User: How does an antibody grip a surface crowded with both kinds of charge? This site on the bacterial putative septation protein SpoVG combines a charged loop with a largely polar helix.

Target: MQVTEVRIRKVGQDGSKMKAVCSVTFDNVFVVHDIKVVEGERGLFVAMPSRRTPAGEFRDIAHPITSDARQTIQEAILKAYQEME

Starting Fv: VH: EVKLEESGGGLVQPGGSMKLSCVASGFKSSFYRMNWVRQSPEKGLEWVAEIFIQLNKAVTYYAESVKGRFTISSDKSKRSVYLQMNNLRAEDTGIYFCSLEVNWDNYWGQGTLVTVSS VL: QAVVTQESALTTSPGETVTLTCRSSTGAAISRDGVNWVQEKPDHLFTGLIGGASIRTPGVPARFSGSLIGDKAALTITGAQTDDEAIYFCALWLSKQWVFGGGTKLTVL

In silico complex, binder last:
């Protein structure tokens, strides 16, 4: 599985923890929208799209299930984010 | 397979200096964190320092007990992290572990013993 | 000044489910990216288990899971095995530093 496109835009006001929203295309055939770059307590990280359950919890609606997939997605998105600077 | 190898520990007198090294292999990311954590009978596990490698940038964090005395640094080309320890005290004695965090996967080395004694 | 609090000891039996907990003494909110669980076995053999509050490191058995429950981080072992007898540390990222708990000694009888 390869990331074949990242579309990214900066969002939020100065001081906001959400820094960017992006979409990622895999193998030129599948896209996941609403992936976020977030400034967490430990620096930037990639948050997968999620929704609030009736119990008030957030659950990812799409997420990598292997470490290689997580690294591939994070690497592509964070590189794209740094290039916007 | 991710592997970590610490080196550089030994015996040093109070007020002395020592440099620890850790080589990490078996991972491909340009975004990763390296930590030094020490263990002693008196204090258990105590975090010492972190370096967060972010492609061409690095951010460092230190425990209050070591600020101004210890410096964490890296050599990305060698996948290595270092801990320069100056003005060592008896309470710095312990087993020093290197750990790697790559996108939340967390790996630990075998440790290197540092003894600060006269 | 925050201390990370864990149960000092827990006892379970093979096949049972056991949950270890971890919280800041001040009740500070726990960020998902600021939770690590580590297993220690003799002699000073540390194995990273869980990062990001819930992500198993490759090679960690599926019986280990992590979650956030209220103001606590939790490590659950579903179907404990005798070789799960170990000391389990959590670390929380609080005010730009990792703070380790005192560890929970898990006995499996």
């Amino acid at each position: 599985m390869q990331v074949t496109e990242v579309r990214i835009r900066k969002v939020g006001q100065d001081g906001s923890k959400m820094k960017a929203v992006c979409s990622v295309t895999f193998d030129n055939v599948f896209v996941v929208h609403d992936i976020k770059v977030v400034e967490g307590e430990r620096g930037l990280f990639v948050a997968m799209p999620s929704r609030r359950t009736p119990a008030g919890e957030f659950r990812d609606i799409a997420h990598p299930i292997t470490s290689d997939a997580r690294q591939t997605i994070q690497e592509a998105i964070l590189k794209a984010y740094q290039e916007m600077e | 397979e991710v592997k970590l190898e610490e080196s550089g520990g030994g015996l040093v007198q109070p007020g002395g200096s020592m440099k620890l090294s850790c080589v990490a292999s078996g991972f491909k990311s340009s975004f990763y964190r390296m930590n030094w954590v020490r263990q002693s009978p008196e204090k258990g596990l105590e975090w010492v320092a972190e370096i967060f490698i972010q492609l061409n940038k690095a951010v460092t964090y230190y425990a209050e007990s070591v600020k101004g005395r210890f410096t964490i640094s890296s050599d990305k080309s060698k996948r290595s992290v270092y801990l320069q320890m100056n003005n060592l005290r008896a309470e710095d004695t312990g087993i020093y572990f290197c750990s790697l965090e790559v996108n939340w996967d967390n790996y630990w080395g075998q440790g290197t013993l540092v003894t600060v004694s006269s | 000044q925050a201390v990370v609090t864990q149960e000092s000891a827990l006892t379970t039996s093979p096949g049972e489910t056991v949950t270890l907990t971890c919280r800041s003494s001040t009740g500070a909110a726990i960020s998902r990216d600021g939770v690590n669980w580590v297993q220690e076995k003799p002699d000073h053999l540390f194995t990273g288990l869980i990062g990001g509050a819930s992500i198993r490191t490759p090679g960690v058995p599926a019986r280990f899971s992590g979650s956030l429950i209220g103001d606590k981080a939790a490590l659950t072992i579903t179907g404990a095995q005798t070789d799960d007898e170990a000391i389990y540390f959590c670390a929380l990222w609080l005010s730009k530093q990792w703070v380790f708990g005192g560890g929970t000694k898990l006995t499996v009888l």

Advisor: It has to replace the water around those groups with suitable partners. Every structure and binding outcome here is computed, not measured. H: and L: mark the antibody's heavy and light chains, each numbered sequentially, and unprefixed residues are the target's. Each candidate is compared with the parent sequence, the best design so far.

User: H:Asn103 hydrogen-bonds with Arg70 and rests against Gln74. Is H:N103S predicted to bind better?

Advisor: Yes, and it joins the parent sequence. Serine keeps the bond from its own backbone to Arg70, bonds to that arginine's side chain and contacts Gln71. The shorter polar group probably fits the helix more closely.

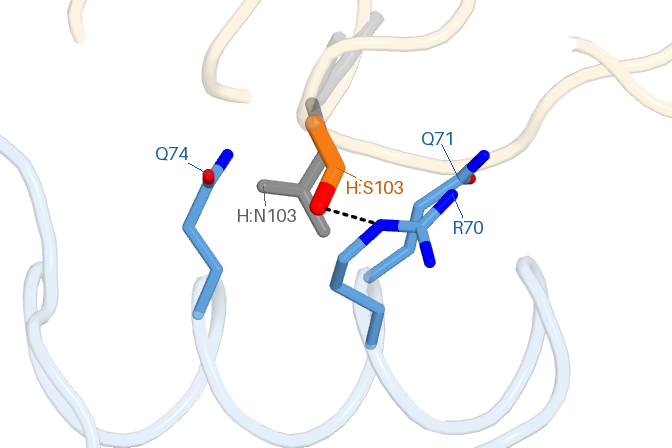
H:N103S beside Arg70, Gln71 and Gln74, with the old side chain gray, the new orange and target residues blue. Throughout, dashed lines are the polar contacts of just the one model drawn; the text goes by what most predictions agree on, which may be fewer bonds.

User: H:Asp105 bonds to Ser67 and salt-bridges Arg70, while L:Asp33 bonds to the Glu41 and Arg42 backbone. Evaluate H:D105P with L:D33E.

Advisor: Predicted affinity decreases. The glutamate still holds the loop, but proline loses both polar links, and the H:Ser103 backbone releases Arg70. Those losses are the likelier cause.

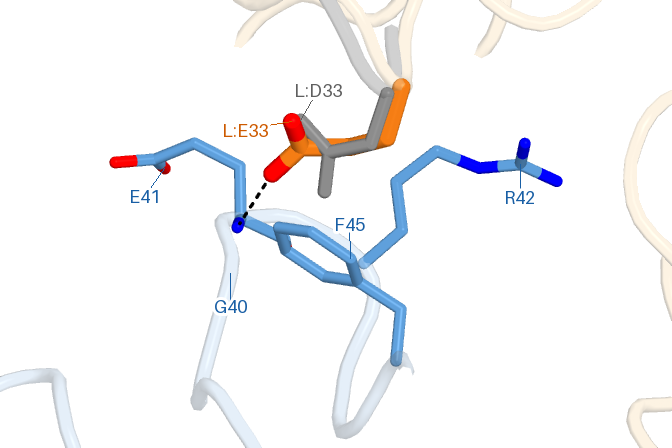
L:D33E beside Gly40, Glu41, Arg42 and Phe45.

User: H:Ser29 bonds to Glu75, and H:Phe31 lies across Glu75, Leu78, Lys79 and Gln82. Where does H:S29D with H:F31G stand?

Advisor: Far behind the parent sequence in predicted binding. Glycine makes no lasting contact, aspartate only grazes Glu75, and H:Ser30 loses its bonds there. Both lost packing and repulsion between acids may contribute.

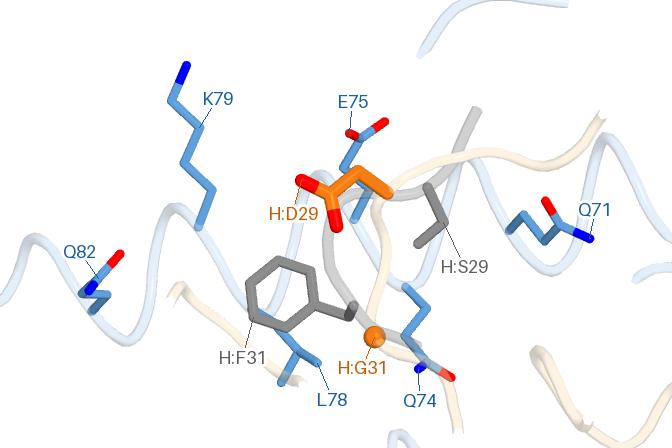
H:S29D and H:F31G near Glu75, Leu78, Lys79 and Gln82.

User: H:S29W with L:D33H replaces a Glu75 partner and a partner of the loop backbone. Would dropping this candidate mean missing a better binder?

Advisor: No, it is expected to bind about the same. Tryptophan finds no stable contact, while histidine keeps a backbone bond to Arg42 and meets Phe45. The serine's bond appears dispensable.

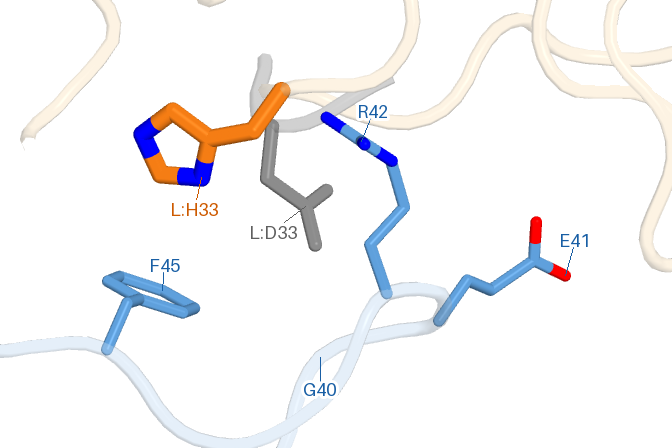
L:D33H near Gly40, Glu41, Arg42 and Phe45.

User: H:Phe52 grazes Arg42 and Leu44, and L:Gly34 hardly reaches Arg42. Does H:F52W with L:G34K improve complementarity?

Advisor: No, modelled binding is essentially unchanged. Tryptophan stays peripheral and lysine salt-bridges Glu41, but L:Trp93 loses its bond to the Glu41 backbone, perhaps cancelling the gain.

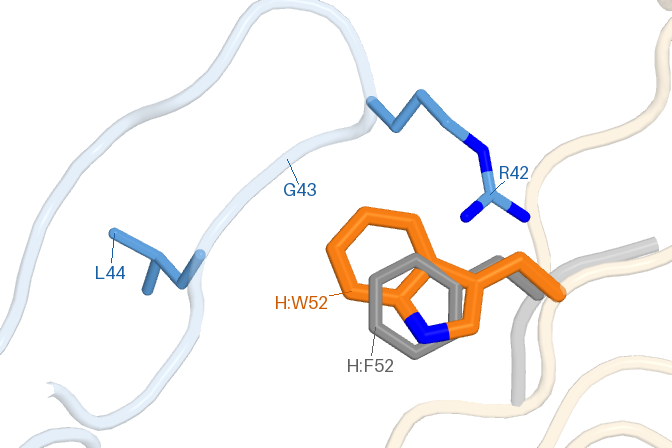
H:F52W beside Arg42, Gly43 and Leu44.

User: H:Ser30 bonds to Glu75 and H:Ser103 to Arg70, each through side chain and backbone. Is H:S30G with H:S103M predicted to be better?

Advisor: No, worse. The backbone bonds survive and methionine leans on Gln71 and Gln74, but both hydroxyl bonds disappear. Either loss could be responsible.

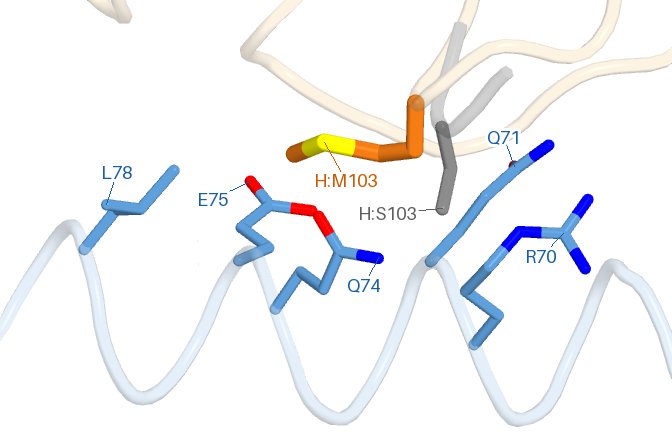
H:S103M near Arg70, Gln71 and Gln74.

User: H:Glu101 forms a salt bridge with Arg42. What does H:E101Q do to affinity?

Advisor: Computed affinity falls. Glutamine still hydrogen-bonds to Arg42 and has nearly the same shape, which suggests that the negative charge itself matters.

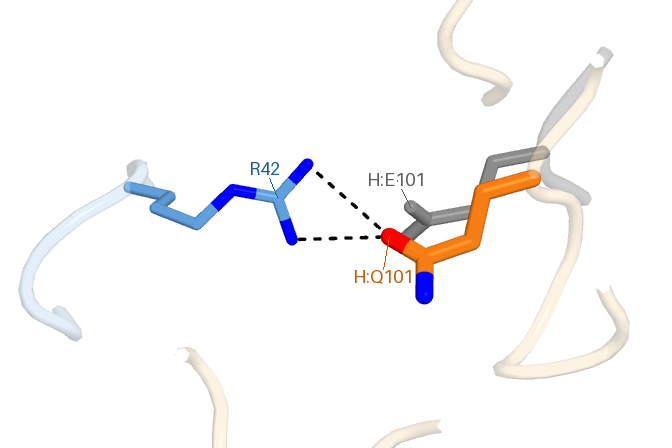
H:E101Q beside Arg42.

User: H:Val102 sits against Gln71. Where does H:V102H stand relative to the parent sequence?

Advisor: It is predicted to fall behind. Histidine also contacts Gln71, while H:Leu55 slips off Lys79. The contacts offer no clear explanation.

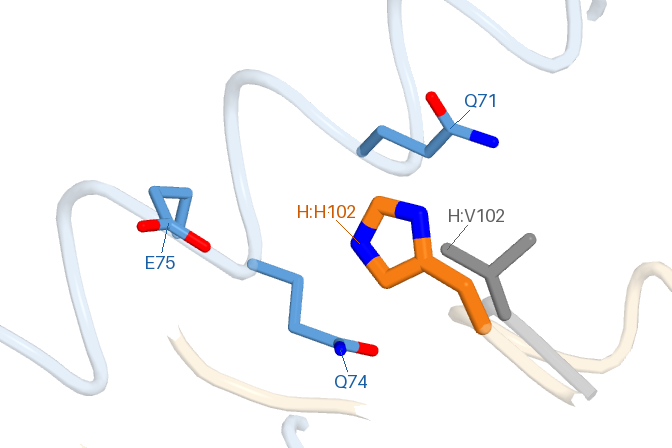
H:V102H near Gln71, Gln74 and Glu75.

User: H:S29R with H:E101N changes the partners of Glu75 and Arg42. Would I miss a better binder by skipping it?

Advisor: No, predicted binding declines. Arginine gains salt bridges to Asp68 and Glu75, but asparagine fails to hold Arg42. The new links apparently cannot repay the loss of that acid.

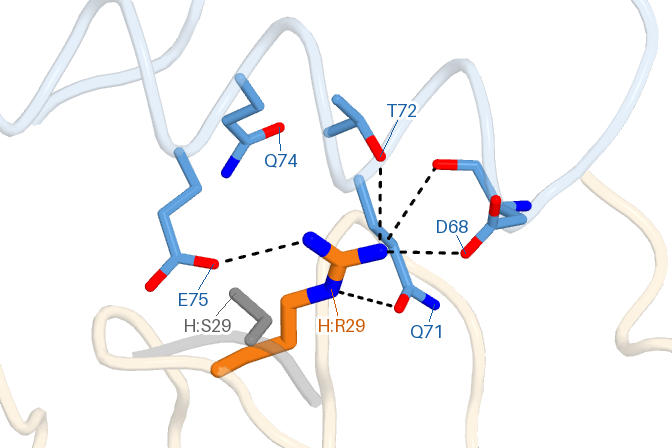
H:S29R near Asp68, Gln71, Thr72 and Glu75.

User: H:Val102 touches Gln71, and H:Trp104 touches Phe45. Does H:V102I with H:W104F improve the fit?

Advisor: No, computed binding stays about the same. Isoleucine keeps the Gln71 contact, while phenylalanine loses Phe45. That ring contact may contribute little, or isoleucine may compensate.

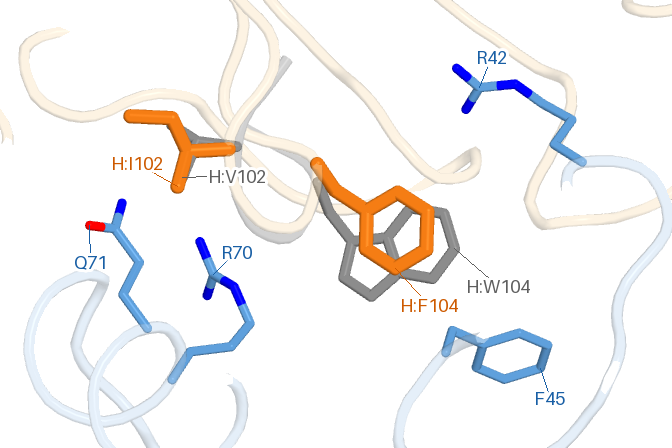
H:V102I and H:W104F near Arg42, Phe45, Arg70 and Gln71.

User: H:Arg33 lies against Arg42, despite their like charges, and bonds to its backbone. Is H:R33V predicted to bind better?

Advisor: No, far worse. Valine scarcely reaches Arg42. The lost hydrogen bond and packing probably outweigh any relief from repulsion.

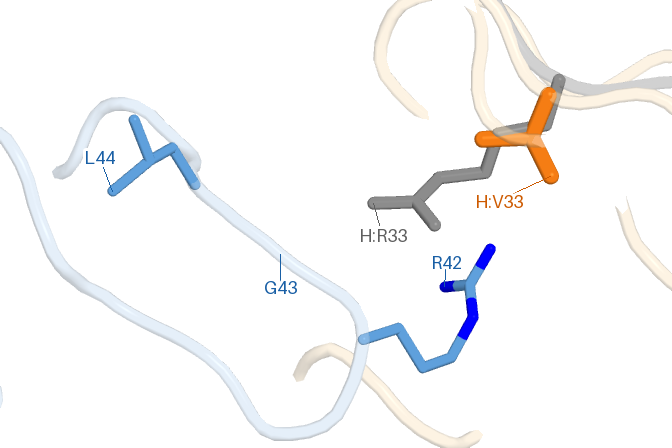
H:R33V beside Arg42, Gly43 and Leu44.

User: H:Phe27 has no lasting target contact, and L:Ser31 rests on Glu41. Evaluate H:F27D with L:S31G.

Advisor: Modelled affinity decreases. Aspartate only brushes Gln71, glycine loses Glu41, and H:Phe31 leaves Glu75. Lost packing or a disturbed heavy-chain loop could explain it.

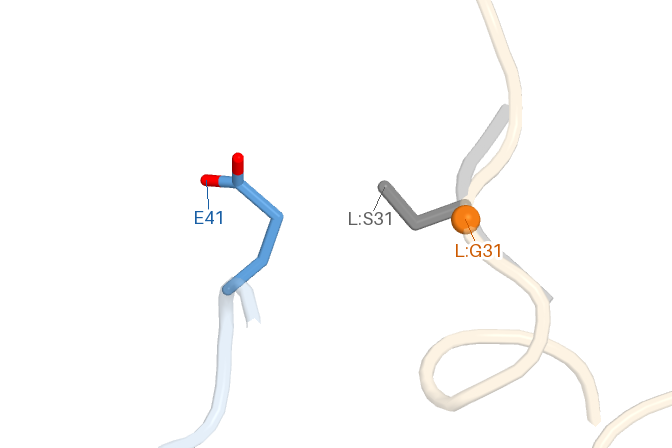
L:S31G beside Glu41.

User: H:Arg33 holds the Arg42 backbone, while H:Asn56 grazes Gln82. Where does H:R33H with H:N56F stand?

Advisor: Level with the parent sequence in the predictions. Histidine preserves the bond and packing that valine loses, so it seems an adequate replacement. Phenylalanine meets Gln82 and Glu83 without evident net benefit.

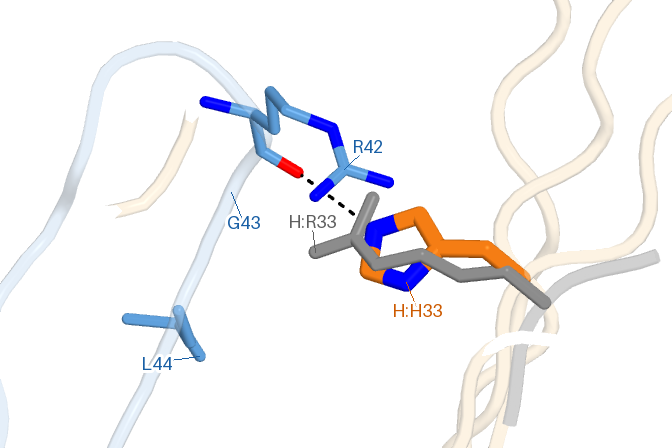
H:R33H near Arg42, Gly43 and Leu44.

User: H:F27Y with H:S29N changes a ring with no stable target contact and the serine bonded to Glu75. Would omitting it cost me a better binder?

Advisor: No, predicted binding is comparable. Tyrosine also stays off the target, and asparagine brushes Gln71 and Glu75. Keeping an aromatic ring may preserve the loop's shape.

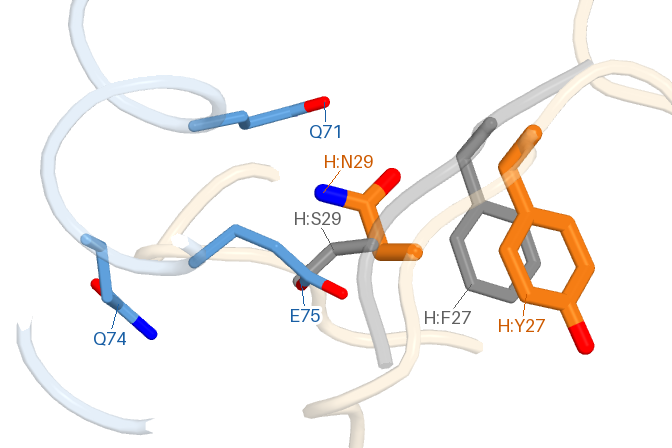
H:F27Y and H:S29N near Gln71, Gln74 and Glu75.

User: H:Ser29 bonds to Glu75, and H:Phe52 skims Arg42 and Leu44. Does H:S29N with H:F52W improve complementarity?

Advisor: Yes, predicted binding improves, and both substitutions carry forward. Asparagine bonds to the Gln71 backbone, tryptophan settles against Gly43 and Leu44, and H:Leu55 gains a backbone bond to Gln82. Neither earlier pairing of these substitutions gives a gain, so the benefit may depend on context.

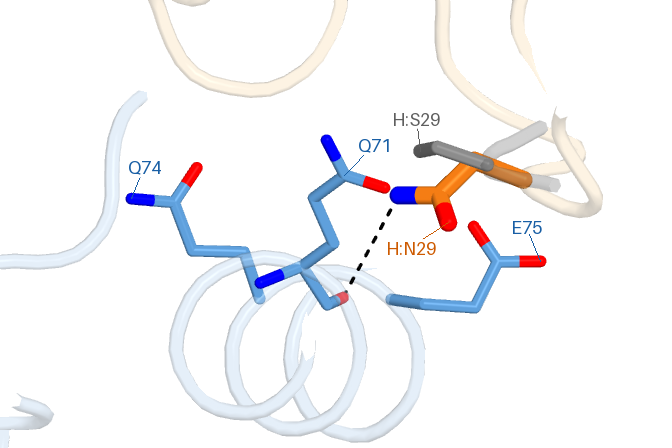
H:S29N beside Gln71, Gln74 and Glu75.

User: H:Arg33 still presses against Arg42, and H:Asn56 hardly reaches Gln82. Is H:R33H with H:N56K predicted to be the better binder?

Advisor: Yes, and both enter the parent sequence. Histidine bonds to the backbone and side chain of Arg42, while lysine salt-bridges Glu85 and bonds to Gln82 through its backbone. Reduced repulsion and the new charge pair may both help, though their shares are unresolved.

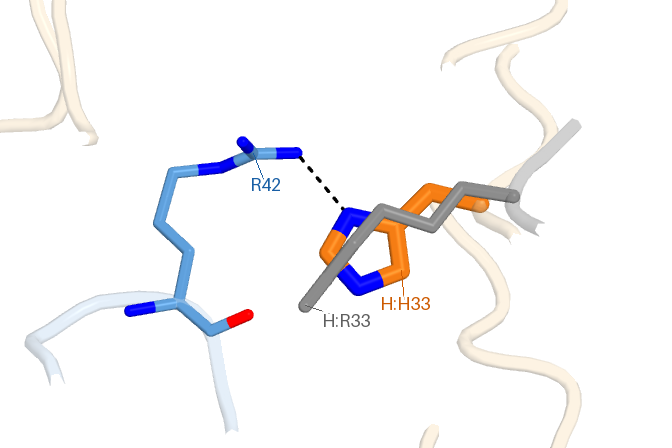
H:R33H beside Arg42.

User: H:Asn29 rests on Gln71 and bonds to its backbone. How does the reversion H:N29S affect affinity?

Advisor: No discernible effect is predicted, so asparagine stays. Serine bonds to Glu75 again, apparently an even trade. This hints that H:Trp52 matters more in their earlier joint gain, although the background now differs.

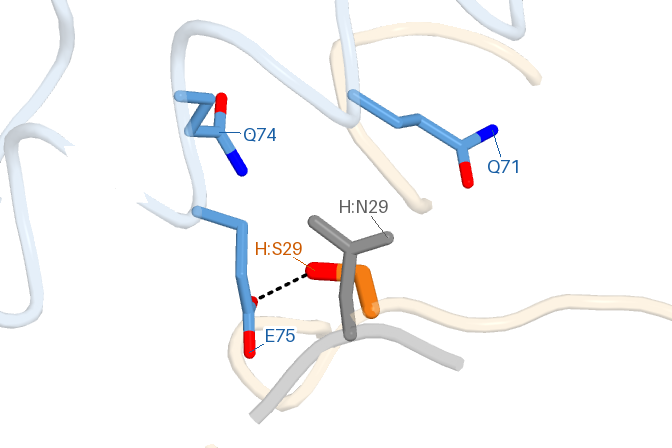
H:N29S near Gln71, Gln74 and Glu75.

User: Which design comes out best overall?

Advisor: The one carrying H:S29N, H:R33H, H:F52W, H:N56K and H:N103S, with the light chain unchanged. It is predicted to bind far better than the start, with a confidently modelled interface.

Final Fv: VH: EVKLEESGGGLVQPGGSMKLSCVASGFKNSFYHMNWVRQSPEKGLEWVAEIWIQLKKAVTYYAESVKGRFTISSDKSKRSVYLQMNNLRAEDTGIYFCSLEVSWDNYWGQGTLVTVSS VL: QAVVTQESALTTSPGETVTLTCRSSTGAAISRDGVNWVQEKPDHLFTGLIGGASIRTPGVPARFSGSLIGDKAALTITGAQTDDEAIYFCALWLSKQWVFGGGTKLTVL

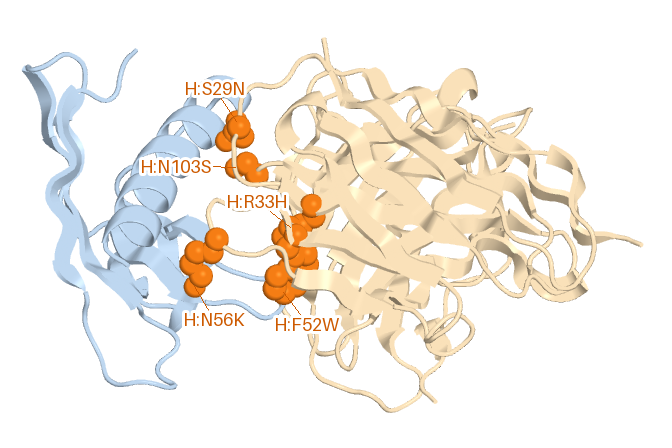
The whole final complex, with the target pale blue, the binder pale orange and side chains that differ from the start as orange spheres.

User: What does this target want from a binder?

Advisor: The predictions favor surrounding Arg42 with acids, H:Glu50 and H:Glu101, and aromatic rings, H:Trp52, L:Trp93 and L:Trp98. Position H:33 needs to reach and hydrogen-bond to that arginine's backbone, as histidine does with little positive charge.

Along the helix, they favor a small hydroxyl at H:103 and an acid at H:105 for Arg70, an aliphatic residue at H:102 for Gln71, serine at H:30 for Glu75, and a ring at H:31 over Leu78. Lysine at H:56 adds a partner for Glu85, while H:29 is fairly tolerant. Several of these preferences rest only on paired substitutions or modelled contacts.

They argue against neutralizing H:Glu101, valine at H:33 and histidine at H:102. Less certainly, they disfavor acids at H:27 or H:29, and trading contacting side chains for glycine or proline.